# Fitting a minibinder to an ECF sigma factor

A binder at this site has to cover greasy side chains spread over several helices while accommodating the acids and bases among them. The target is an RNA polymerase sigma-70 factor of the ECF subfamily from Sphingobacteriaceae, possibly a single domain of it, and the minibinder has 92 residues.

Target sequence: MDDSQLVLQFKAGNEAAYKALFDRFNKRLLYVAEGIVYDRNLAEDIVQEVFWKLWDRRVHFNEVQSIRAFLYLSVKNACRNHYKHEKVIEKYRARQGEPIEDDVVLSKIIEAEVMESLYHAIEKLPTGCREVVHLRYFEGMSIQEVAEQLNISVNTVKTQKMRALRSLRLQLRTLSVGMALLIELLLMVK

Starting binder: MPVPEEERKPPTKKELKKIEKILKKIGKNKNSKKIYPSKKELKDVKTLTNILENMPGELAIKILKKAVDKAQPRYLPLLEHIYIIFRIKYEP

Modelled complex:
Amino acid sequence: MDDSQLVLQFKAGNEAAYKALFDRFNKRLLYVAEGIVYDRNLAEDIVQEVFWKLWDRRVHFNEVQSIRAFLYLSVKNACRNHYKHEKVIEKYRARQGEPIEDDVVLSKIIEAEVMESLYHAIEKLPTGCREVVHLRYFEGMSIQEVAEQLNISVNTVKTQKMRALRSLRLQLRTLSVGMALLIELLLMVK
Amino acid sequence: MPVPEEERKPPTKKELKKIEKILKKIGKNKNSKKIYPSKKELKDVKTLTNILENMPGELAIKILKKAVDKAQPRYLPLLEHIYIIFRIKYEP
Repeated sequence: MDDSQLVLQFKAGNEAAYKALFDRFNKRLLYVAEGIVYDRNLAEDIVQEVFWKLWDRRVHFNEVQSIRAFLYLSVKNACRNHYKHEKVIEKYRARQGEPIEDDVVLSKIIEAEVMESLYHAIEKLPTGCREVVHLRYFEGMSIQEVAEQLNISVNTVKTQKMRALRSLRLQLRTLSVGMALLIELLLMVK
Repeated sequence: MPVPEEERKPPTKKELKKIEKILKKIGKNKNSKKIYPSKKELKDVKTLTNILENMPGELAIKILKKAVDKAQPRYLPLLEHIYIIFRIKYEP
């Protein structure tokens, strides 16, 4: 189901389309919310609240990008409200003494989008390539250490690494972290 | 748009001074109890990243390694991911 069809079905009240939107965005929203309120259970409540608001307003959305912008703005606002009026406010004020800044929220949104792009690209890799990328780049193992861990030859690790990098480089070719920051700023201000 | 590797140029002297200033700043305030970067600190990371995207990839990776090694914990979720992305994109 492409994005246009997904939004059309969502506007019509299709619950499967609503679940598809939830599955698509919930991890990113949870990452942002948890990074602001420092409480996993509260963050989960906030994400649920935000999706209930999305459902209530479903007829107003014509494209996925508008839904994405609404979701992030709503998470920011919900976190700010809970931070201001709940027991969590007292805990975070004592620790930090400052209200939530828009740039902190924006940084978390950018991290979530960058993480999703990277992990999405890695998930497309064959299993052998994915294991090599994980051990090499996320765990910091040398090529020799990867070979020993996976019980394969050093030459096989090198081959799997180069296949993985070729694929990842194509998928990440246009990703600029600085440009992503600018684009997200423009989308979120609206 | 990322600059193609063959069009990437060594950093200017002015850019090098800015990188050094940022690297010092991300290592400072070891007594800070903040667990996320401030607005000003996030702008420093953005500035660093913009400069690094326009220089030769191997040099950018070395500077990012240094940044990760020097940085206070509050910077590490962001810097670690940027470091992984640069290694994937630009490592030989």

Every structure and binding outcome here comes from computation, with no experimental measurement behind it.

In the starting model, the binder's fourth helix lies along target Met115, Leu118, Tyr137 and Leu168, while its second meets target Ser107, Val177 and Leu181. All swaps are in the binder, and each mutant is compared with the parent, meaning the best design so far.

## p.Ser38Thr/p.Pro77Lys

The p.Ser38Thr/p.Pro77Lys mutant is expected to help, and it becomes the parent. Binder Pro77 only grazes target Glu111, whereas the lysine hydrogen-bonds to target Tyr31 and lies against Met115, despite nearing the positive charge of target Lys108. Binder Thr38 brushes target Asp103, where serine has no lasting partner. Removing a proline from a helix while adding reach plausibly explains the gain, though the swaps are not tested apart.

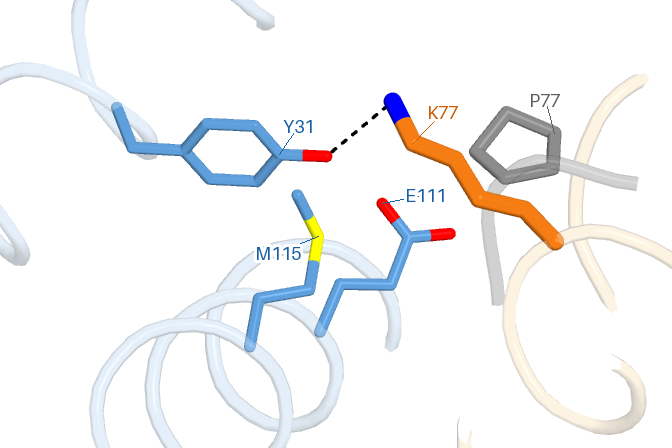
The p.Pro77Lys swap, with the old side chain gray, the new one orange, and target Tyr31, Glu111 and Met115 blue. Dashes in these pictures mark polar contacts in a single prediction; the text goes by what most predictions agree on, which may be fewer bonds.

## p.Glu53Asn/p.Arg87Met

Together, p.Glu53Asn/p.Arg87Met are expected to hurt badly, so the parent stays. In the parent, binder Glu53 hydrogen-bonds to target Ser176, and binder Arg87 rests on target Tyr137 while bonding to its backbone. The mutant cannot be placed reliably, leaving no new contacts to inspect. Each swap removes a charge, and either or both could be responsible.

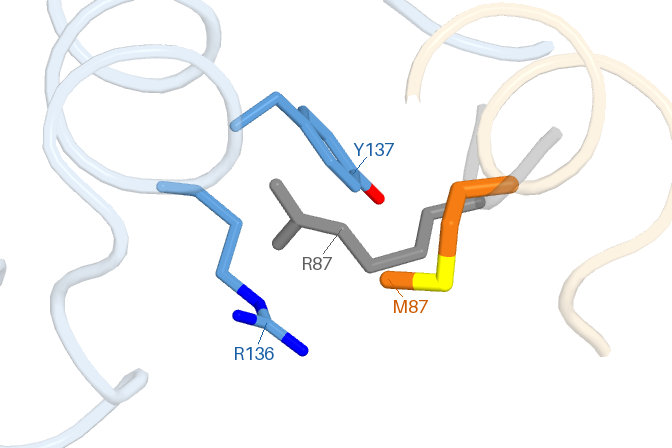
The p.Arg87Met swap beside target Arg136 and Tyr137.

## p.Lys39Leu/p.Lys89Arg

Introducing p.Lys39Leu/p.Lys89Arg is expected to hurt, and neither swap is kept. Binder Leu39 preserves the main-chain hydrogen bond to target Asp103 and adds contact with Leu106. Binder Arg89 keeps the lysine's hydrogen bonds to target Arg169 and the Leu172 backbone, but no longer nestles against Leu172. The broad guanidinium may fit less neatly than an amine, although the lost charge at binder position 39 could also matter.

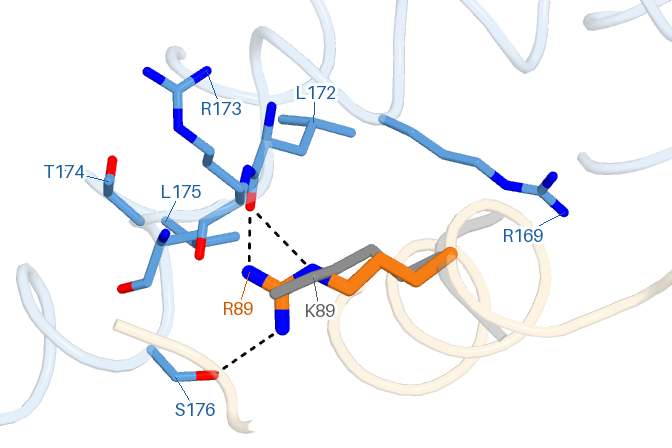
The p.Lys89Arg swap with target Arg169 and the stretch from Leu172 to Ser176.

## p.Thr38Lys/p.Lys77Tyr

The pair p.Thr38Lys/p.Lys77Tyr is expected to hurt and is dropped. Neither new side chain finds a lasting partner, so binder position 77 gives up target Tyr31 and Met115, and position 38 loses its light touch on target Asp103. The binder also shifts, pulling its Leu42 and Leu78 off target Ile110, so the cost may extend beyond the swapped residues.

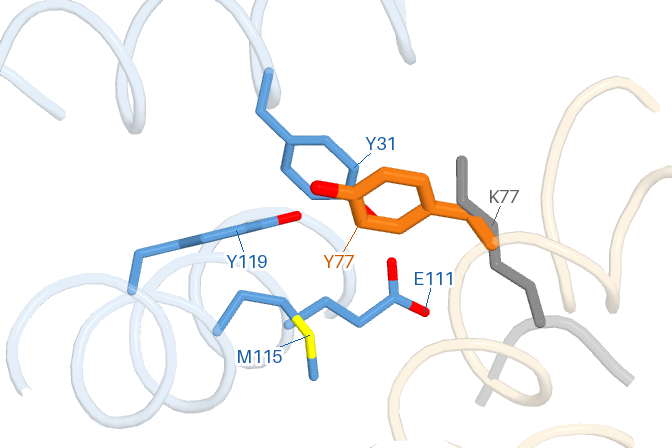
The p.Lys77Tyr swap near target Tyr31, Glu111, Met115 and Tyr119.

## p.Lys89Leu

On its own, p.Lys89Leu is expected to hurt, and the lysine stays. Binder Lys89 lies against target Leu172, hydrogen-bonds to that residue's backbone, and bonds through its own backbone to target Arg169. Leucine only skims these residues. Lysine offers a slender nonpolar stem with a polar tip, which this spot seems to prefer to a short, branched hydrocarbon.

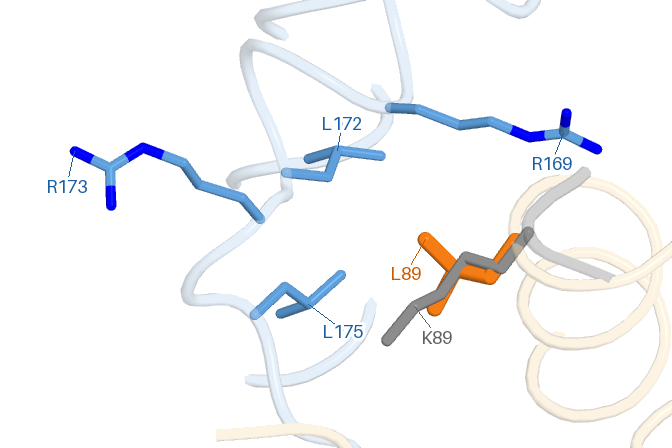
The p.Lys89Leu swap among target Arg169, Leu172, Arg173 and Leu175.

## p.Ile88Tyr/p.Tyr90Gln

The p.Ile88Tyr/p.Tyr90Gln mutant is expected to hurt severely and is discarded. Binder Ile88 sits among target Tyr137, Leu165 and Leu168, while binder Tyr90 just reaches target Arg169. No trustworthy arrangement emerges for the mutant. Burying a hydroxyl among nonpolar side chains could be costly, but losing the ring at position 90 might also unsettle the binder.

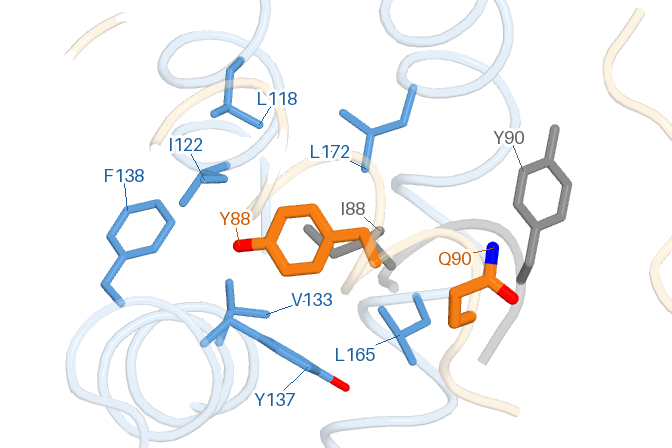
The p.Ile88Tyr/p.Tyr90Gln swaps, with target residues including Tyr137, Phe138, Leu165 and Leu172.

## p.Ile35Asp/p.Lys46Phe

Combining p.Ile35Asp/p.Lys46Phe is expected to help, and both swaps pass into the parent. Binder Lys46 touches target Ile183, whereas the phenylalanine spreads over target Gly178, Leu181 and Leu182. An uncharged ring plausibly suits this greasy stretch.

Neither residue at binder position 35 holds a persistent contact, but neighboring Tyr36 moves from target Ser107 and Lys108 to Asp103 and a hydrogen bond with Glu101. The aspartate may thus contribute through the loop.

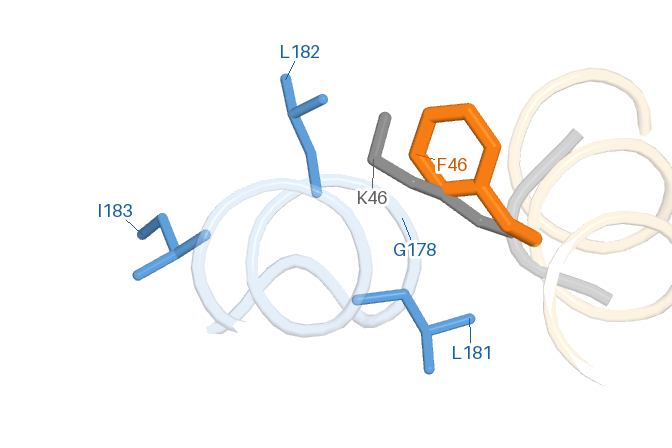
The p.Lys46Phe swap beside target Gly178, Leu181, Leu182 and Ile183.

## p.Glu91Lys

The charge reversal p.Glu91Lys is expected to hurt greatly, so the glutamate remains. Binder Glu91 forms salt bridges with target Arg136 and Lys161 and hydrogen bonds with Tyr137 and Arg169. Lysine keeps only glancing contacts, and the binder shifts, lifting its Phe46 off target Gly178 and Leu181. This basic cluster most likely needs an acid and repels another positive charge.

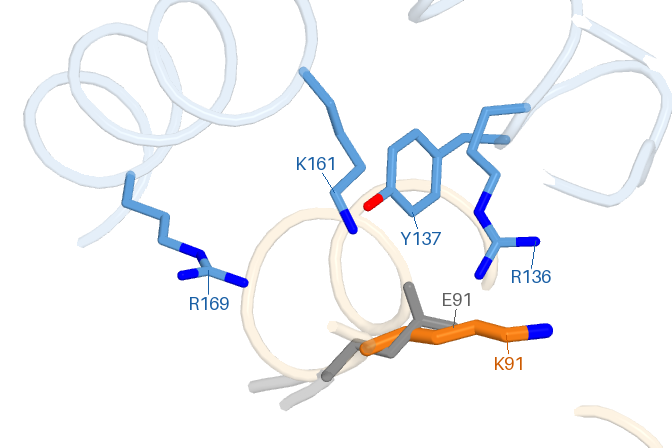
The p.Glu91Lys swap among target Arg136, Tyr137, Lys161 and Arg169.

## p.Thr47Ile/p.Lys89Leu

The swaps p.Thr47Ile/p.Lys89Leu are expected to hurt, leaving the parent unchanged. Binder position 47 has no regular partner before or after. Binder Leu89 now rests against target Arg169 and Leu172 but lacks the lysine's hydrogen bonds to Arg169 and the Leu175 backbone. Given the single leucine mutant, lost polar contacts are a reasonable suspect, though binder Phe46 also slides over to target Ile183.

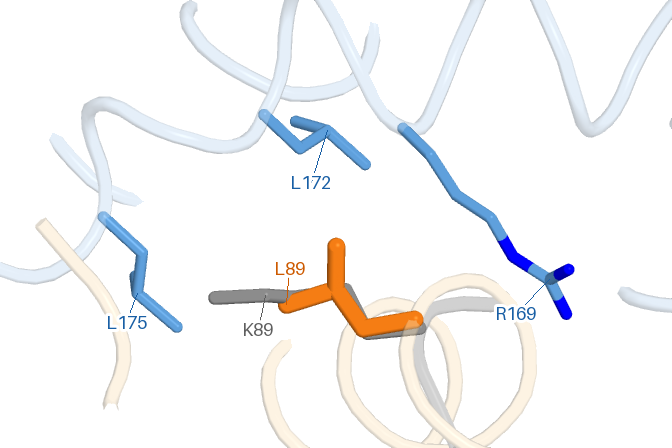
The p.Lys89Leu swap with target Arg169, Leu172 and Leu175.

## p.Pro2Lys/p.Lys39Ile

Making p.Pro2Lys/p.Lys39Ile is expected to hurt, and the mutant is set aside. Binder Pro2 lies against target Arg173, which the lysine merely brushes. Binder Ile39 touches target Asp103 and Leu106 but loses the backbone hydrogen bond to Asp103, and binder His81 leaves target Tyr119. Several small losses may add up.

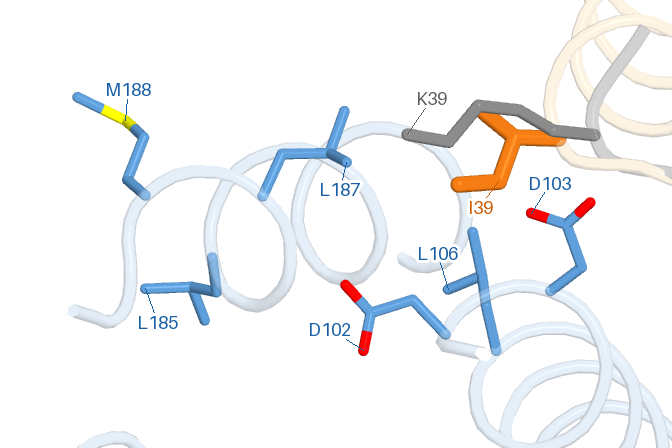
The p.Lys39Ile swap, with target residues including Asp102, Asp103 and Leu106.

## p.Pro37Met

By itself, p.Pro37Met is expected to help, giving a new parent. Binder Pro37 grazes target Asp103 and Ser107, whereas methionine lies along target Glu111 and hydrogen-bonds through its backbone to Ser107. Binder Asp35 gains hydrogen bonds to target Tyr38 and Lys108, although binder Lys34 loses a salt bridge with target Glu101. Replacing proline frees a backbone NH and relaxes the loop, which probably lets it settle against the target.

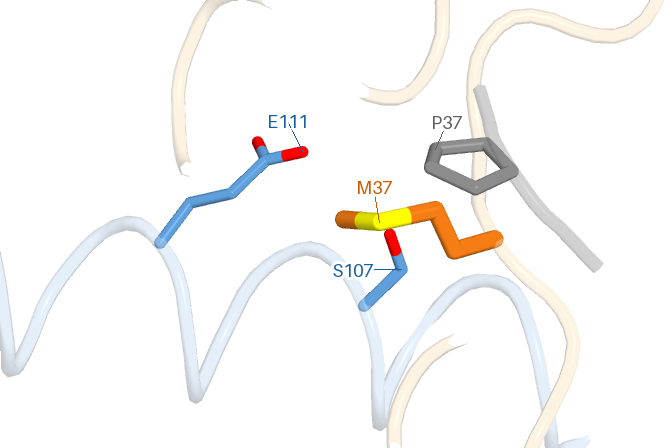
The p.Pro37Met swap beside target Ser107 and Glu111.

## p.Tyr36Met/p.Lys39Ile

The combination p.Tyr36Met/p.Lys39Ile is expected to hurt and is not carried forward. Binder position 36 keeps target Val104 but trades Asp103 for Lys108. Binder Ile39 adds target Asp103 and removes a charge near target Lys190, yet binder Asp35 loses its backbone bond to target Lys108, and binder Leu42 leaves target Leu106. A rearranged loop may be the cost, with neither swap isolated.

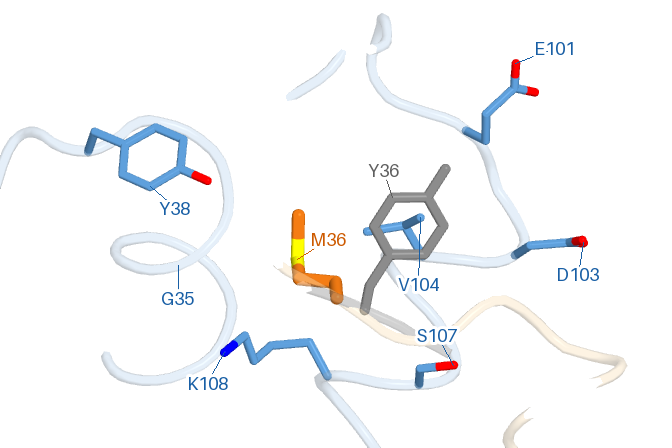
The p.Tyr36Met swap, with target residues including Asp103, Val104 and Lys108.

## p.Pro2Lys/p.Met37Ile

Little change is expected from p.Pro2Lys/p.Met37Ile, so the parent stands. Binder Lys2 has only a light hold on target Arg173 compared with proline. Binder Ile37 gives up target Glu111 but retains the backbone bond to Ser107, suggesting that the main chain matters more here than the particular side chain.

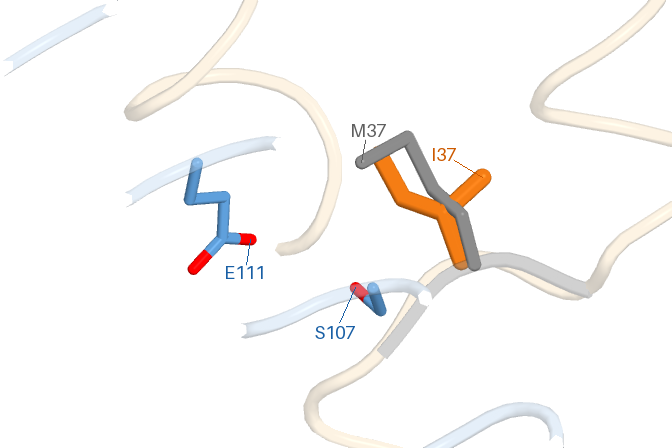
The p.Met37Ile swap beside target Ser107 and Glu111.

## p.Ile88Trp

The p.Ile88Trp swap is expected to make little difference, and isoleucine stays. Tryptophan keeps target Tyr137, Leu165 and Leu168 and also reaches Leu118, Ile122, Val133, Phe138 and Leu172. However, binder Glu91 loses its salt bridge with target Arg136, and binder Arg87 its bond to target Tyr137. The pocket seems to accept bulk, with polar losses perhaps canceling the gain, so size alone is unlikely to explain the earlier tyrosine-containing mutant.

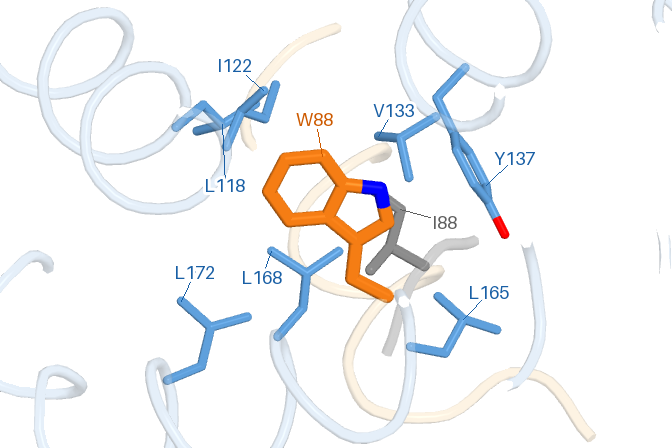
The p.Ile88Trp swap among target Leu118, Ile122, Val133, Tyr137, Leu165, Leu168 and Leu172.

## p.Arg87Ala

Trimming the side chain with p.Arg87Ala is expected to be roughly neutral, and the parent is retained. Alanine still touches target Tyr137, losing both the hydrogen bond to its backbone and the repulsion from target Arg136. These effects may offset each other. Losing this arginine is therefore unlikely, by itself, to explain p.Glu53Asn/p.Arg87Met.

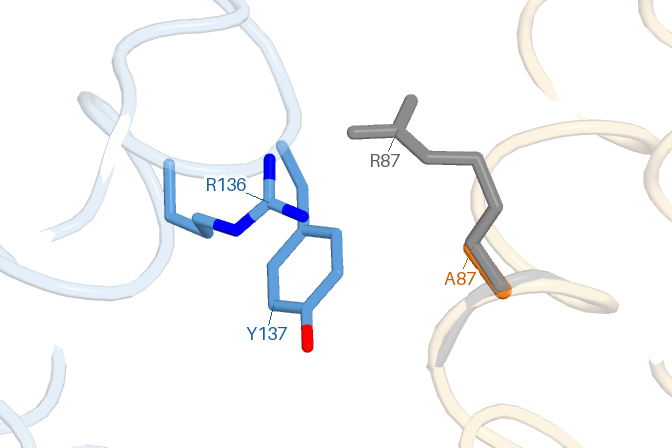
The p.Arg87Ala swap beside target Arg136 and Tyr137.

## p.Ile35Asp/p.Pro37Met/p.Ser38Thr/p.Lys46Phe/p.Pro77Lys

The best design carries these five swaps. It is predicted to bind far better than the starting binder, with a confidently modelled interface.

Final binder: MPVPEEERKPPTKKELKKIEKILKKIGKNKNSKKDYMTKKELKDVFTLTNILENMPGELAIKILKKAVDKAQPRYLKLLEHIYIIFRIKYEP

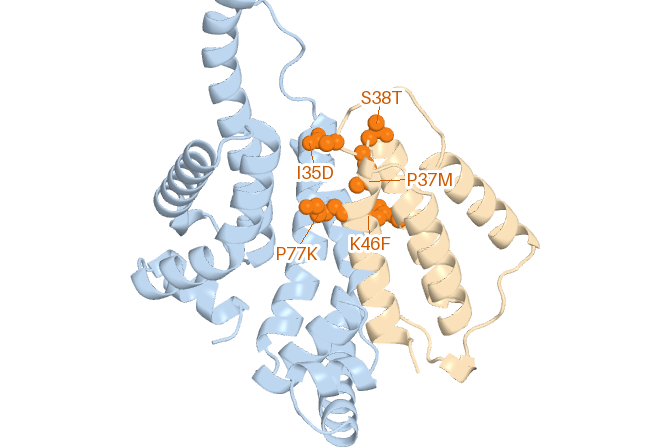
The final complex, with the target pale blue, the binder pale orange, and side chains that differ from the start as orange spheres.

## What this target wants

The predictions favor a nonpolar core with polar anchors at its edges. Binder Ile84, Ile85 and Ile88 cover the surface around target Leu118, Tyr137 and Leu168, while binder Leu42, Phe46 and Leu78 gather around target Ile110, with Phe46 also reaching target Met179 and Ile183.

The clearest predicted preferences are an acid at binder position 91, facing target Arg136 and Lys161, lysine over leucine at binder position 89, and a residue at 37 whose backbone can bond to target Ser107. Binder Asp35, Thr38, Phe46 and Lys77 are favored too, though only as members of pairs. Binder position 87 tolerates alanine, and tryptophan at 88 brings no net gain.

Above all, the predictions argue against a positive charge at binder position 91. Nonpolar replacements for binder Lys39, tyrosine at 77 or 88, and p.Glu53Asn/p.Arg87Met also warrant caution, although those results come from paired swaps.